User: The target is a type II toxin-antitoxin system YafQ family toxin from Bacteroidales.

Target sequence: MKTLKITTQFKKDLKRYKNRTKVIEKLEFILGLLQNELPIPEENKPHPLTGNYRGHMECHVENDTLLIWWDKESDIIKLVRFGTHSELF

Starting minibinder sequence: GKEEIIEFLKSPEGQNLFLYIFIIASDEKDAEKLIKETLKKFLERVGKVDKELIRKLAWEIGEENLEKDVTIKFPEERIKELEEILKANQ

Modelled complex:
């Protein structure tokens, strides 16, 4: 079971989506997988990022929304950003 | 009823919803308070599980706490604490 670290920016990102029920349901599912160290399904296309987020992981949650996290530290997953490509890049 | 809500809390779906609620909180103590207040208000309004109402109530109560980083450990043992709270409220 992983320790989750959540930044203030991630919570602000999340607030923008509080009324997007289908998006939030998918996010809940994926966050549960991350905390329980279970694989993210291939359909969500988990992959490492380059550039400004080098070494971070990304997956597609629902529609155009993306989840960005850092999992390179032992027992820790840092939730970094959540939102559309245009909101995050 | 209370039994339906308790059964939901033990389910994987319920645990994932409470992980989401923990993320809204500013720390573990605020997360416990947020969940307790959310469930209390939920029980007062509806006798069955309504996930959207739970999320809405959690945001209404916890929105002012978005300005702090949060560290969350495994919440599994907290489900038992929430069960006790639900059983104690009549």
């Amino acid at each position: 079971m992983k320790t989750l670290k959540i930044t203030t920016q991630f919570k602000k990102d999340l607030k923008r989506y509080k009324n997007r029920t289908k998006v939030i349901e998918k996010l809940e599912f994926i966050l549960g997988l991350l905390q329980n160290e279970l694989p993210i399904p291939e359909e969500n296309k988990p992959h490492p990022l380059t550039g400004n987020y080098r070494g971070h992981m990304e997956c597609h949650v629902e529609n155009d929304t993306l989840l960005i996290w850092w999992d390179k530290e032992s027992d820790i997953i840092k939730l970094v950003r959540f939102g559309t490509h245009s909101e995050l890049f | 009823g209370k039994e339906e809500i308790i059964e939901f809390l033990k389910s994987p779906e319920g645990q994932n919803l409470f992980l989401y609620i923990f993320i809204i909180a500013s720390d573990e103590k605020d997360a416990e308070k947020l969940i307790k207040e959310t469930l209390k208000k939920f029980l007062e309004r509806v006798g069955k599980v309504d996930k959207e109402l739970i999320r809405k109530l959690a945001w209404e109560i916890g929105e002012e706490n978005l300005e702090k980083d949060v560290t969350i450990k495994f919440p599994e043992e907290r489900i038992k604490e929430l069960e006790e709270i639900l059983k104690a409220n009549q």

All structures and binding outcomes here come from computed models of the complex, not from measurements.

In the first trial, what does the binder mutation Trp59Tyr do?

Model: The variant is predicted to bind worse. In the parent, meaning the best design so far, Trp59 on helix 4 lies against target Leu14, Lys15 and Lys18. Tyrosine yields no reliable model of the complex, so its contacts are unknown. Its smaller ring may cover the leucine and the lysines' hydrocarbon stems less well.

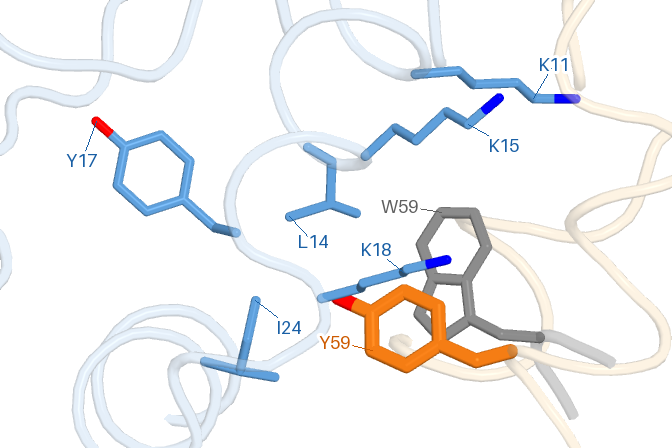
Trp59Tyr near target Leu14, Lys15 and Lys18, with the old side chain gray, the new one orange and target residues blue. Only one of the repeated predictions is pictured each time, with dashes for its possible hydrogen bonds; the text counts only contacts that most of the models share.

User: What about Asp69Glu, in the loop before the binder's strand?

Model: Predicted binding is about the same, and the parent is kept. Asp69 touches target Thr7 and hydrogen bonds to the backbone of target Thr8. The longer glutamate keeps the first contact and loses the second, suggesting that this hydrogen bond contributes little.

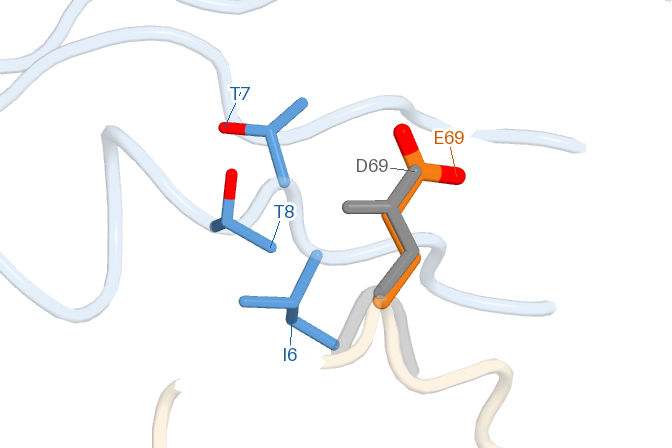
Asp69Glu beside target Ile6, Thr7 and Thr8.

User: How does Tyr20Glu/Lys51Gln/Glu52Ser fare?

Model: It is predicted to bind worse. Binder Tyr20, on helix 2, rests against target Leu14, Ile24 and Glu28. On binder helix 4, Lys51 forms a salt bridge with target Glu25, and Glu52 hydrogen bonds to target Thr21. The variant cannot be placed with confidence. A glutamate seems ill suited to a hydrophobic patch bordered by another acid, but the other two mutations could also contribute.

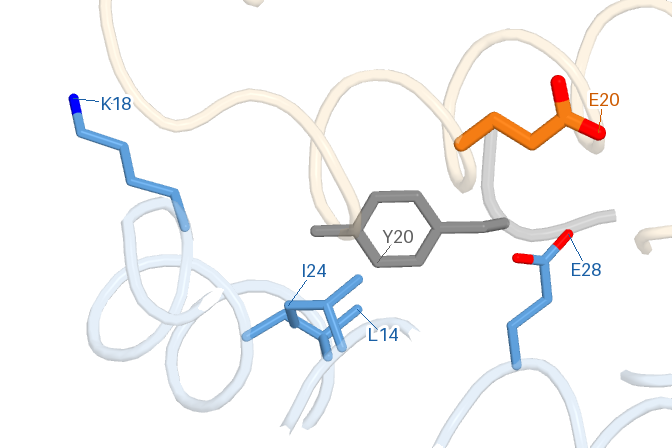
Tyr20Glu with target Leu14, Ile24 and Glu28.

User: And Lys51Val/Leu66Pro?

Model: Predicted binding is weaker, with no dependable bound arrangement. Valine lacks the charge that pairs binder Lys51 with target Glu25. Binder Leu66 leans on target Lys11 and Lys15 from a loop, whose shape a proline could distort. Either mutation might be responsible.

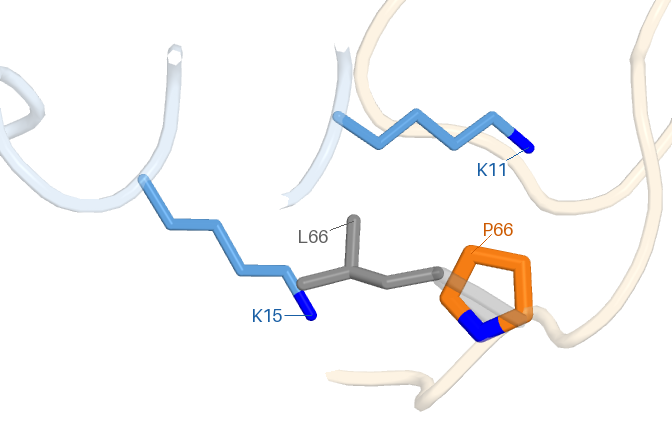
Leu66Pro next to target Lys11 and Lys15.

User: What happens with Leu17Phe/Ile23Pro/Arg55Ser?

Model: This variant is predicted to bind worse. On the parent's helix 2, Leu17 only grazes target Glu28, while Ile23 nestles against target Ile6 and Phe10. Binder Arg55, on helix 4, contacts target Ile24 and forms a salt bridge with target Glu28. The new contacts are uncertain, but proline tends to disrupt helices, and serine has neither arginine's reach nor its charge.

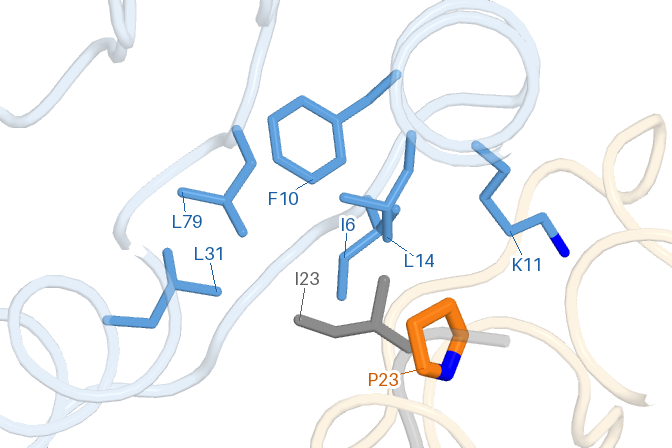
Ile23Pro laid onto the parent's pose, near target Ile6, Phe10 and Leu14.

User: What does Asn16Gln/Leu66Lys/Lys73Asn do?

Model: It weakens predicted binding. Binder Asn16, on helix 2, sits against target Glu28, and the binder's loop residues Leu66 and Lys73 meet target Lys11 and Lys15, and target Thr3, respectively. No trustworthy complex emerges for the variant. Repulsion between the new Lys66 and the two target lysines is plausible, though this trial does not isolate it.

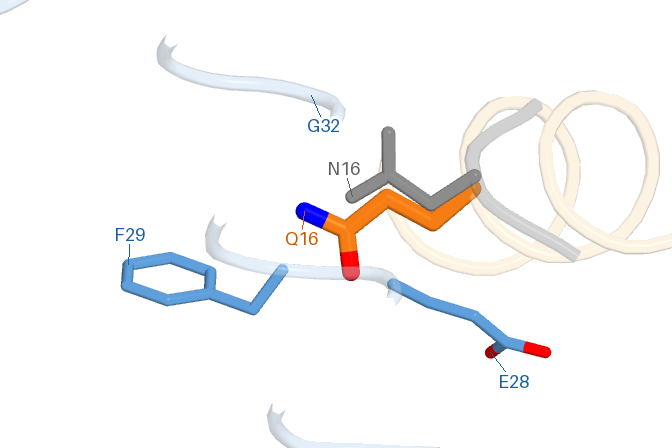
Asn16Gln near target Glu28, Phe29 and Gly32.

User: What about Leu17Lys alone?

Model: The design is predicted to bind worse. Binder Leu17 hardly reaches target Glu28, and the lysine variant's placement is uncertain, so the contacts do not explain the result. Leucine may help support the binder's own fold.

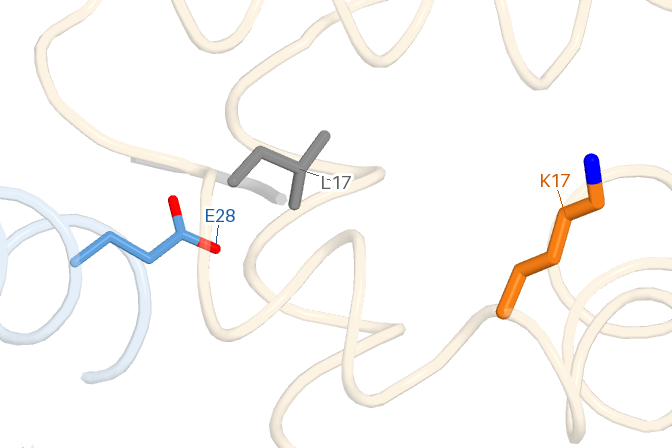
Leu17Lys overlaid on the parent's pose, beside target Glu28.

User: How does Ile23Asn/Arg55Gly/Val70Met compare?

Model: Its predicted binding is weaker. Val70, on the binder's strand, pairs backbone to backbone with target Ile6 and rests against target Ile6 and Lys11. The model is too uncertain to show how methionine fits. Meanwhile, asparagine makes the binder's hydrophobic position 23 polar, and glycine removes the salt-bridging arginine and may loosen helix 4. The effects cannot be separated.

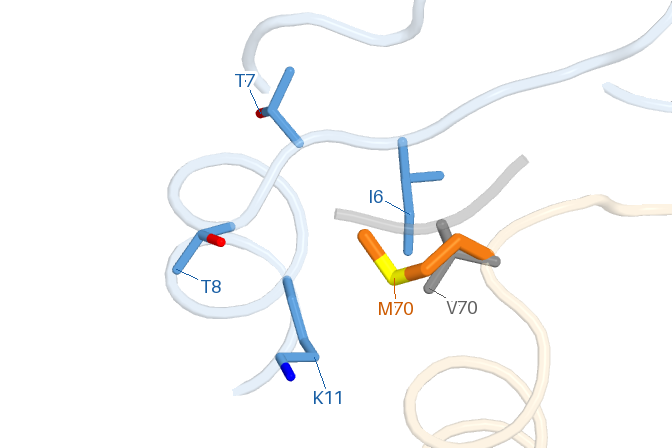
Val70Met with target Ile6, Thr7, Thr8 and Lys11.

User: And Tyr20Phe/Val70Ser/Pro75Gly?

Model: This variant is predicted to bind better and becomes the parent. Binder Phe20 keeps tyrosine's contacts with target Leu14, Ile24 and Glu28, so the hydroxyl appears dispensable. Binder Ser70 retains the backbone pairing with target Ile6 and adds a hydrogen bond to target Lys11. Binder Gly75 gives up proline's contact with target Gln35 and just brushes target Met1, while the backbone of neighboring binder Phe74 now hydrogen bonds to that glutamine.

Binder Ile23 also reaches target Leu4, and binder Arg55 adds a salt bridge to target Glu25. The interface may have settled into a closer fit, but no single mutation can take the credit.

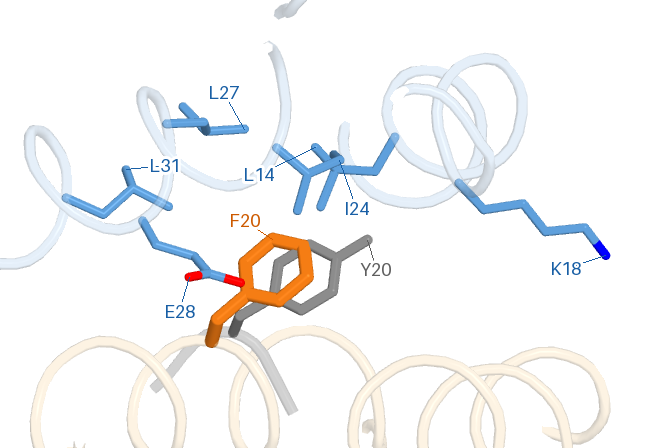
Tyr20Phe among target Leu14, Ile24, Leu27, Glu28 and Leu31.

User: What does Lys68Val do to this parent?

Model: Predicted binding is much stronger, and the mutation is carried forward. This loop position hydrogen bonds to target Lys11 through its backbone both before and after. Elsewhere, binder Phe20 gains contact with target Leu27, binder Ser26 trades its hydrogen bond to target Lys11 for packing, and binder Glu52 loses touch with target Thr21. These shifts hardly explain so large a gain. Removing a positive charge near target Lys11 may help, as may a branched side chain that stiffens the loop.

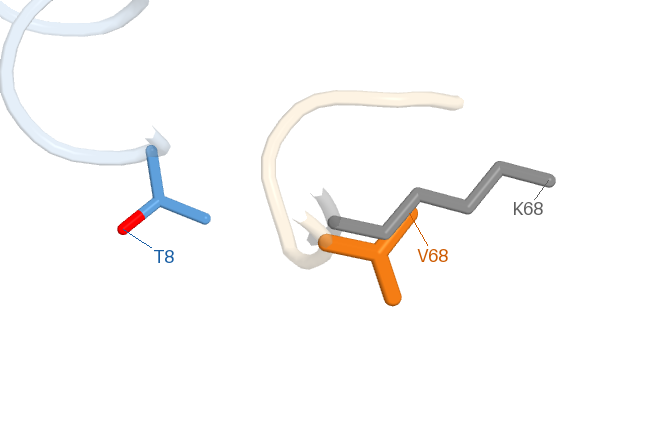
Lys68Val beside target Thr8.

User: How about Leu17Val/Glu67Asp/Ile72Lys?

Model: It is predicted to bind far worse. Binder Leu17 and Glu67 only skim target Glu28 and Thr8, respectively, whereas Ile72 on the binder's strand pairs with the backbone of target Leu4 and lies against target Ile6. The variant has no convincing bound model. A charge at that hydrophobic contact is a likely cost, although position 17 has already proved sensitive on its own.

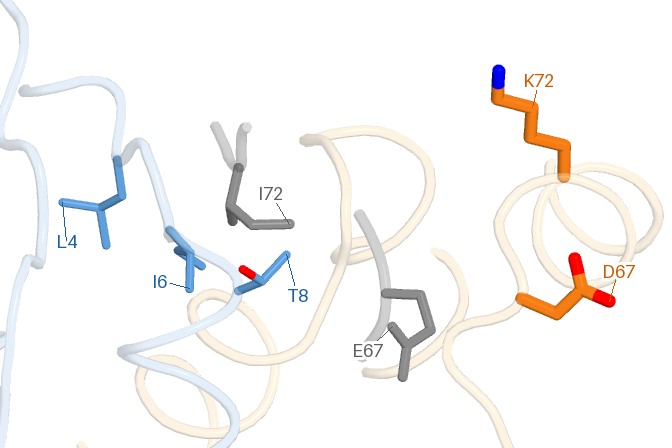
Ile72Lys and Glu67Asp laid onto the parent's pose, with target Leu4, Ile6 and Thr8.

User: What is the outcome of Ile23Val/Lys51Leu?

Model: Predicted binding is much weaker. In the parent, Ile23 touches target Leu4 and Ile6, and Lys51 pairs with target Glu25. The new contacts cannot be read reliably, but valine has a shorter reach and leucine cannot form a salt bridge. Either loss, or both, could matter.

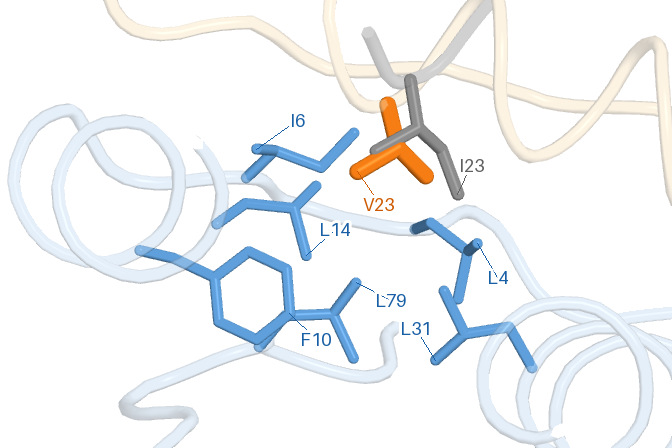
Ile23Val near target Leu4, Ile6 and Phe10.

User: And Val46Gly/Ile72Val?

Model: The pair is predicted to bind better, so both mutations join the parent. Binder position 46, in a loop, makes no consistent target contact as either residue. Binder Val72 preserves isoleucine's backbone pairing with target Leu4 and its packing against target Ile6.

Binder Leu19 gains contact with target Leu4 as binder Ile23 loses it. Binder Ser26 replaces Ser70 in hydrogen bonding to target Lys11, and binder Glu52 recovers its bond to target Thr21. A smaller hydrophobic residue at 72 may let its neighbors settle, but an indirect effect of the glycine is also possible.

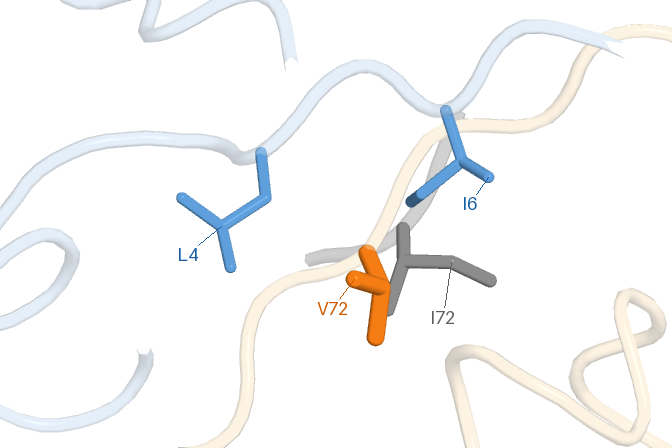
Ile72Val beside target Leu4 and Ile6.

User: What comes of Asn16Lys/Leu17Val/Asp69Gly?

Model: The variant is predicted to bind far worse, and its position on the target is unresolved. In the parent, Asn16 and, marginally, Leu17 touch target Glu28, while Asp69 meets target Thr7 and Thr8. Since Asp69Glu loses a hydrogen bond at no clear cost, a looser loop or the changes to helix 2 seem likelier causes than that bond alone.

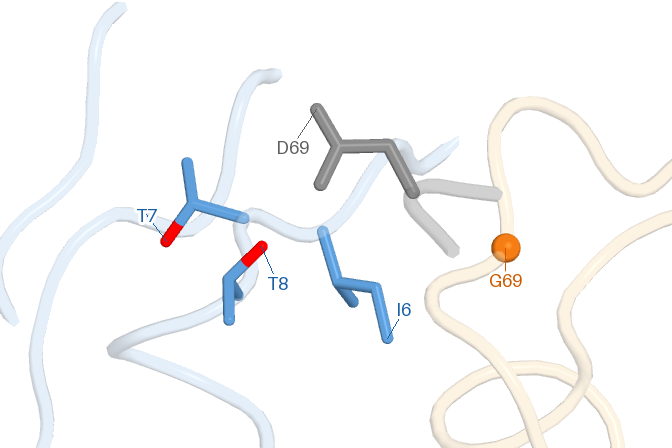
Asp69Gly with target Ile6, Thr7 and Thr8.

User: How does Glu52His/Glu63Trp, on helix 4, fare?

Model: Much weaker binding is predicted. Binder Glu52 hydrogen bonds to target Thr21, despite lying near the like charge of target Glu25, whereas histidine makes no lasting contact. Binder Glu63 forms a salt bridge with target Lys15, whereas tryptophan only lies against target Lys15 and Lys18. Binder Ser70 regains its bond to target Lys11.

The lost salt bridge is a reasonable suspect, because the Lys68Val design does well without the bond to target Thr21, but neither mutation is tested alone.

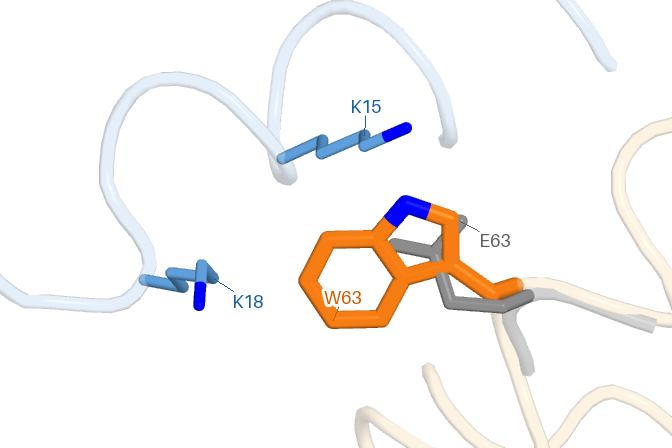
Glu63Trp next to target Lys15 and Lys18.

User: What about Phe20Met/Glu67Pro/Thr71Ser?

Model: Predicted binding is essentially unchanged, and the parent stays. Binder Phe20 contacts target Leu14, Ile24, Glu28 and Leu31, while methionine meets target Leu27 and Glu28. Binder Thr71 rests on target Thr3 and Lys5, while serine only skims that strand. The backbone bond from binder Asn65 to target Lys11 also disappears.

In return, binder Pro67 packs against target Thr8, which glutamate scarcely reaches, and makes a backbone hydrogen bond to it. Binder Asp69 and Ser70 gain bonds to target Thr8 and Lys11, respectively. Gains and losses may cancel.

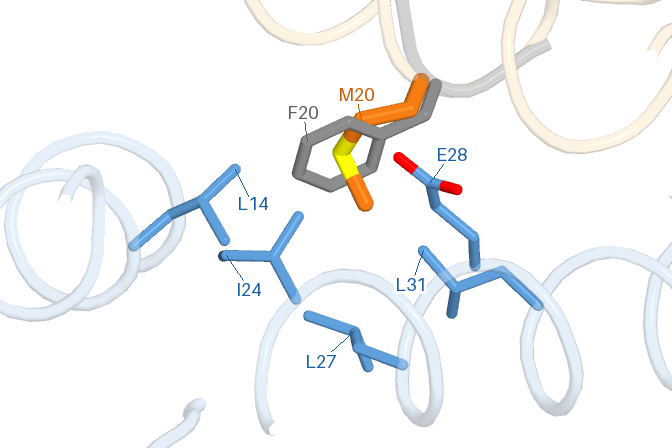
Phe20Met among target Leu14, Ile24, Leu27, Glu28 and Leu31.

User: And Asn16Leu/Asn65Gln?

Model: This design is predicted to bind much worse. Binder Asn16 contacts target Glu28, and binder Asn65 bonds to target Lys11 through its loop backbone. Without a reliable model of the variant, the cause is unclear. Leucine may suit the acidic neighbor poorly, or the loop may need a backbone shape that asparagine adopts more readily than glutamine.

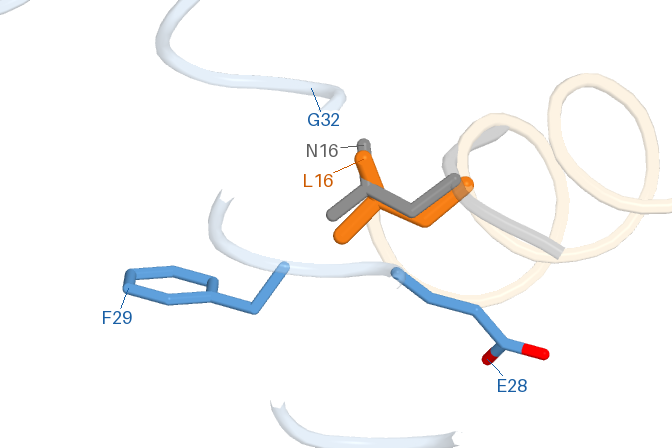
Asn16Leu near target Glu28, Phe29 and Gly32.

User: Which design is best overall?

Model: It is the one carrying Tyr20Phe/Val46Gly/Lys68Val/Val70Ser/Ile72Val/Pro75Gly, which is predicted to bind far better than the start and has a confidently modelled interface.

Final sequence: GKEEIIEFLKSPEGQNLFLFIFIIASDEKDAEKLIKETLKKFLERGGKVDKELIRKLAWEIGEENLEVDSTVKFGEERIKELEEILKANQ

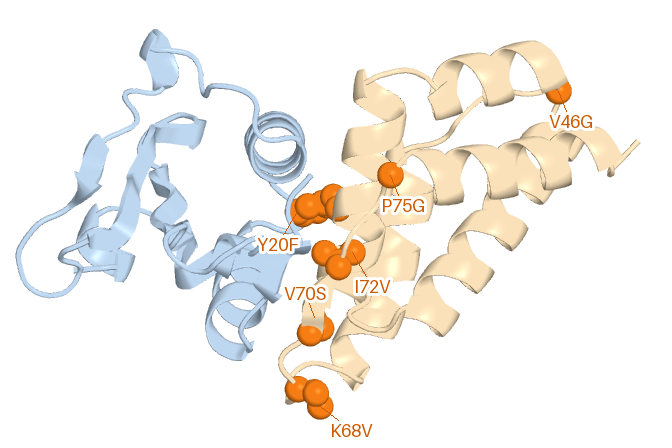
The whole final complex, with the target pale blue, the binder pale orange and side chains that differ from the start as orange spheres.

User: What does this target want from a binder?

Model: The predictions favor a binder strand paired with the backbone of target Leu4 and Ile6, with serine accepted at binder position 70 and a modest hydrophobic residue such as valine at 72. Alongside it, they favor hydrophobic cover: binder Leu19 and Ile23 over target Leu4 and Ile6, binder Phe20 over target Leu14, Ile24 and Leu31, and binder Trp59 across target Leu14, Lys15 and Lys18. Methionine at 20 is tolerated in one combination.

Around that core, the favored design matches charges, with binder Lys51 and Arg55 facing the acidic patch of target Glu25 and Glu28, and binder Glu63 facing target Lys15. Target Lys11 is held by binder Ser26 and the backbone at 65 and 68, where valine is strongly preferred to lysine.

The predictions disfavor tyrosine at binder position 59 and lysine at 17, each tested alone. With less certainty, because the evidence comes from combined mutations, they also argue against charges at 20 or 72, proline, polar or shorter residues at 23, replacing Asn16 or Leu66, and giving up the salt bridges.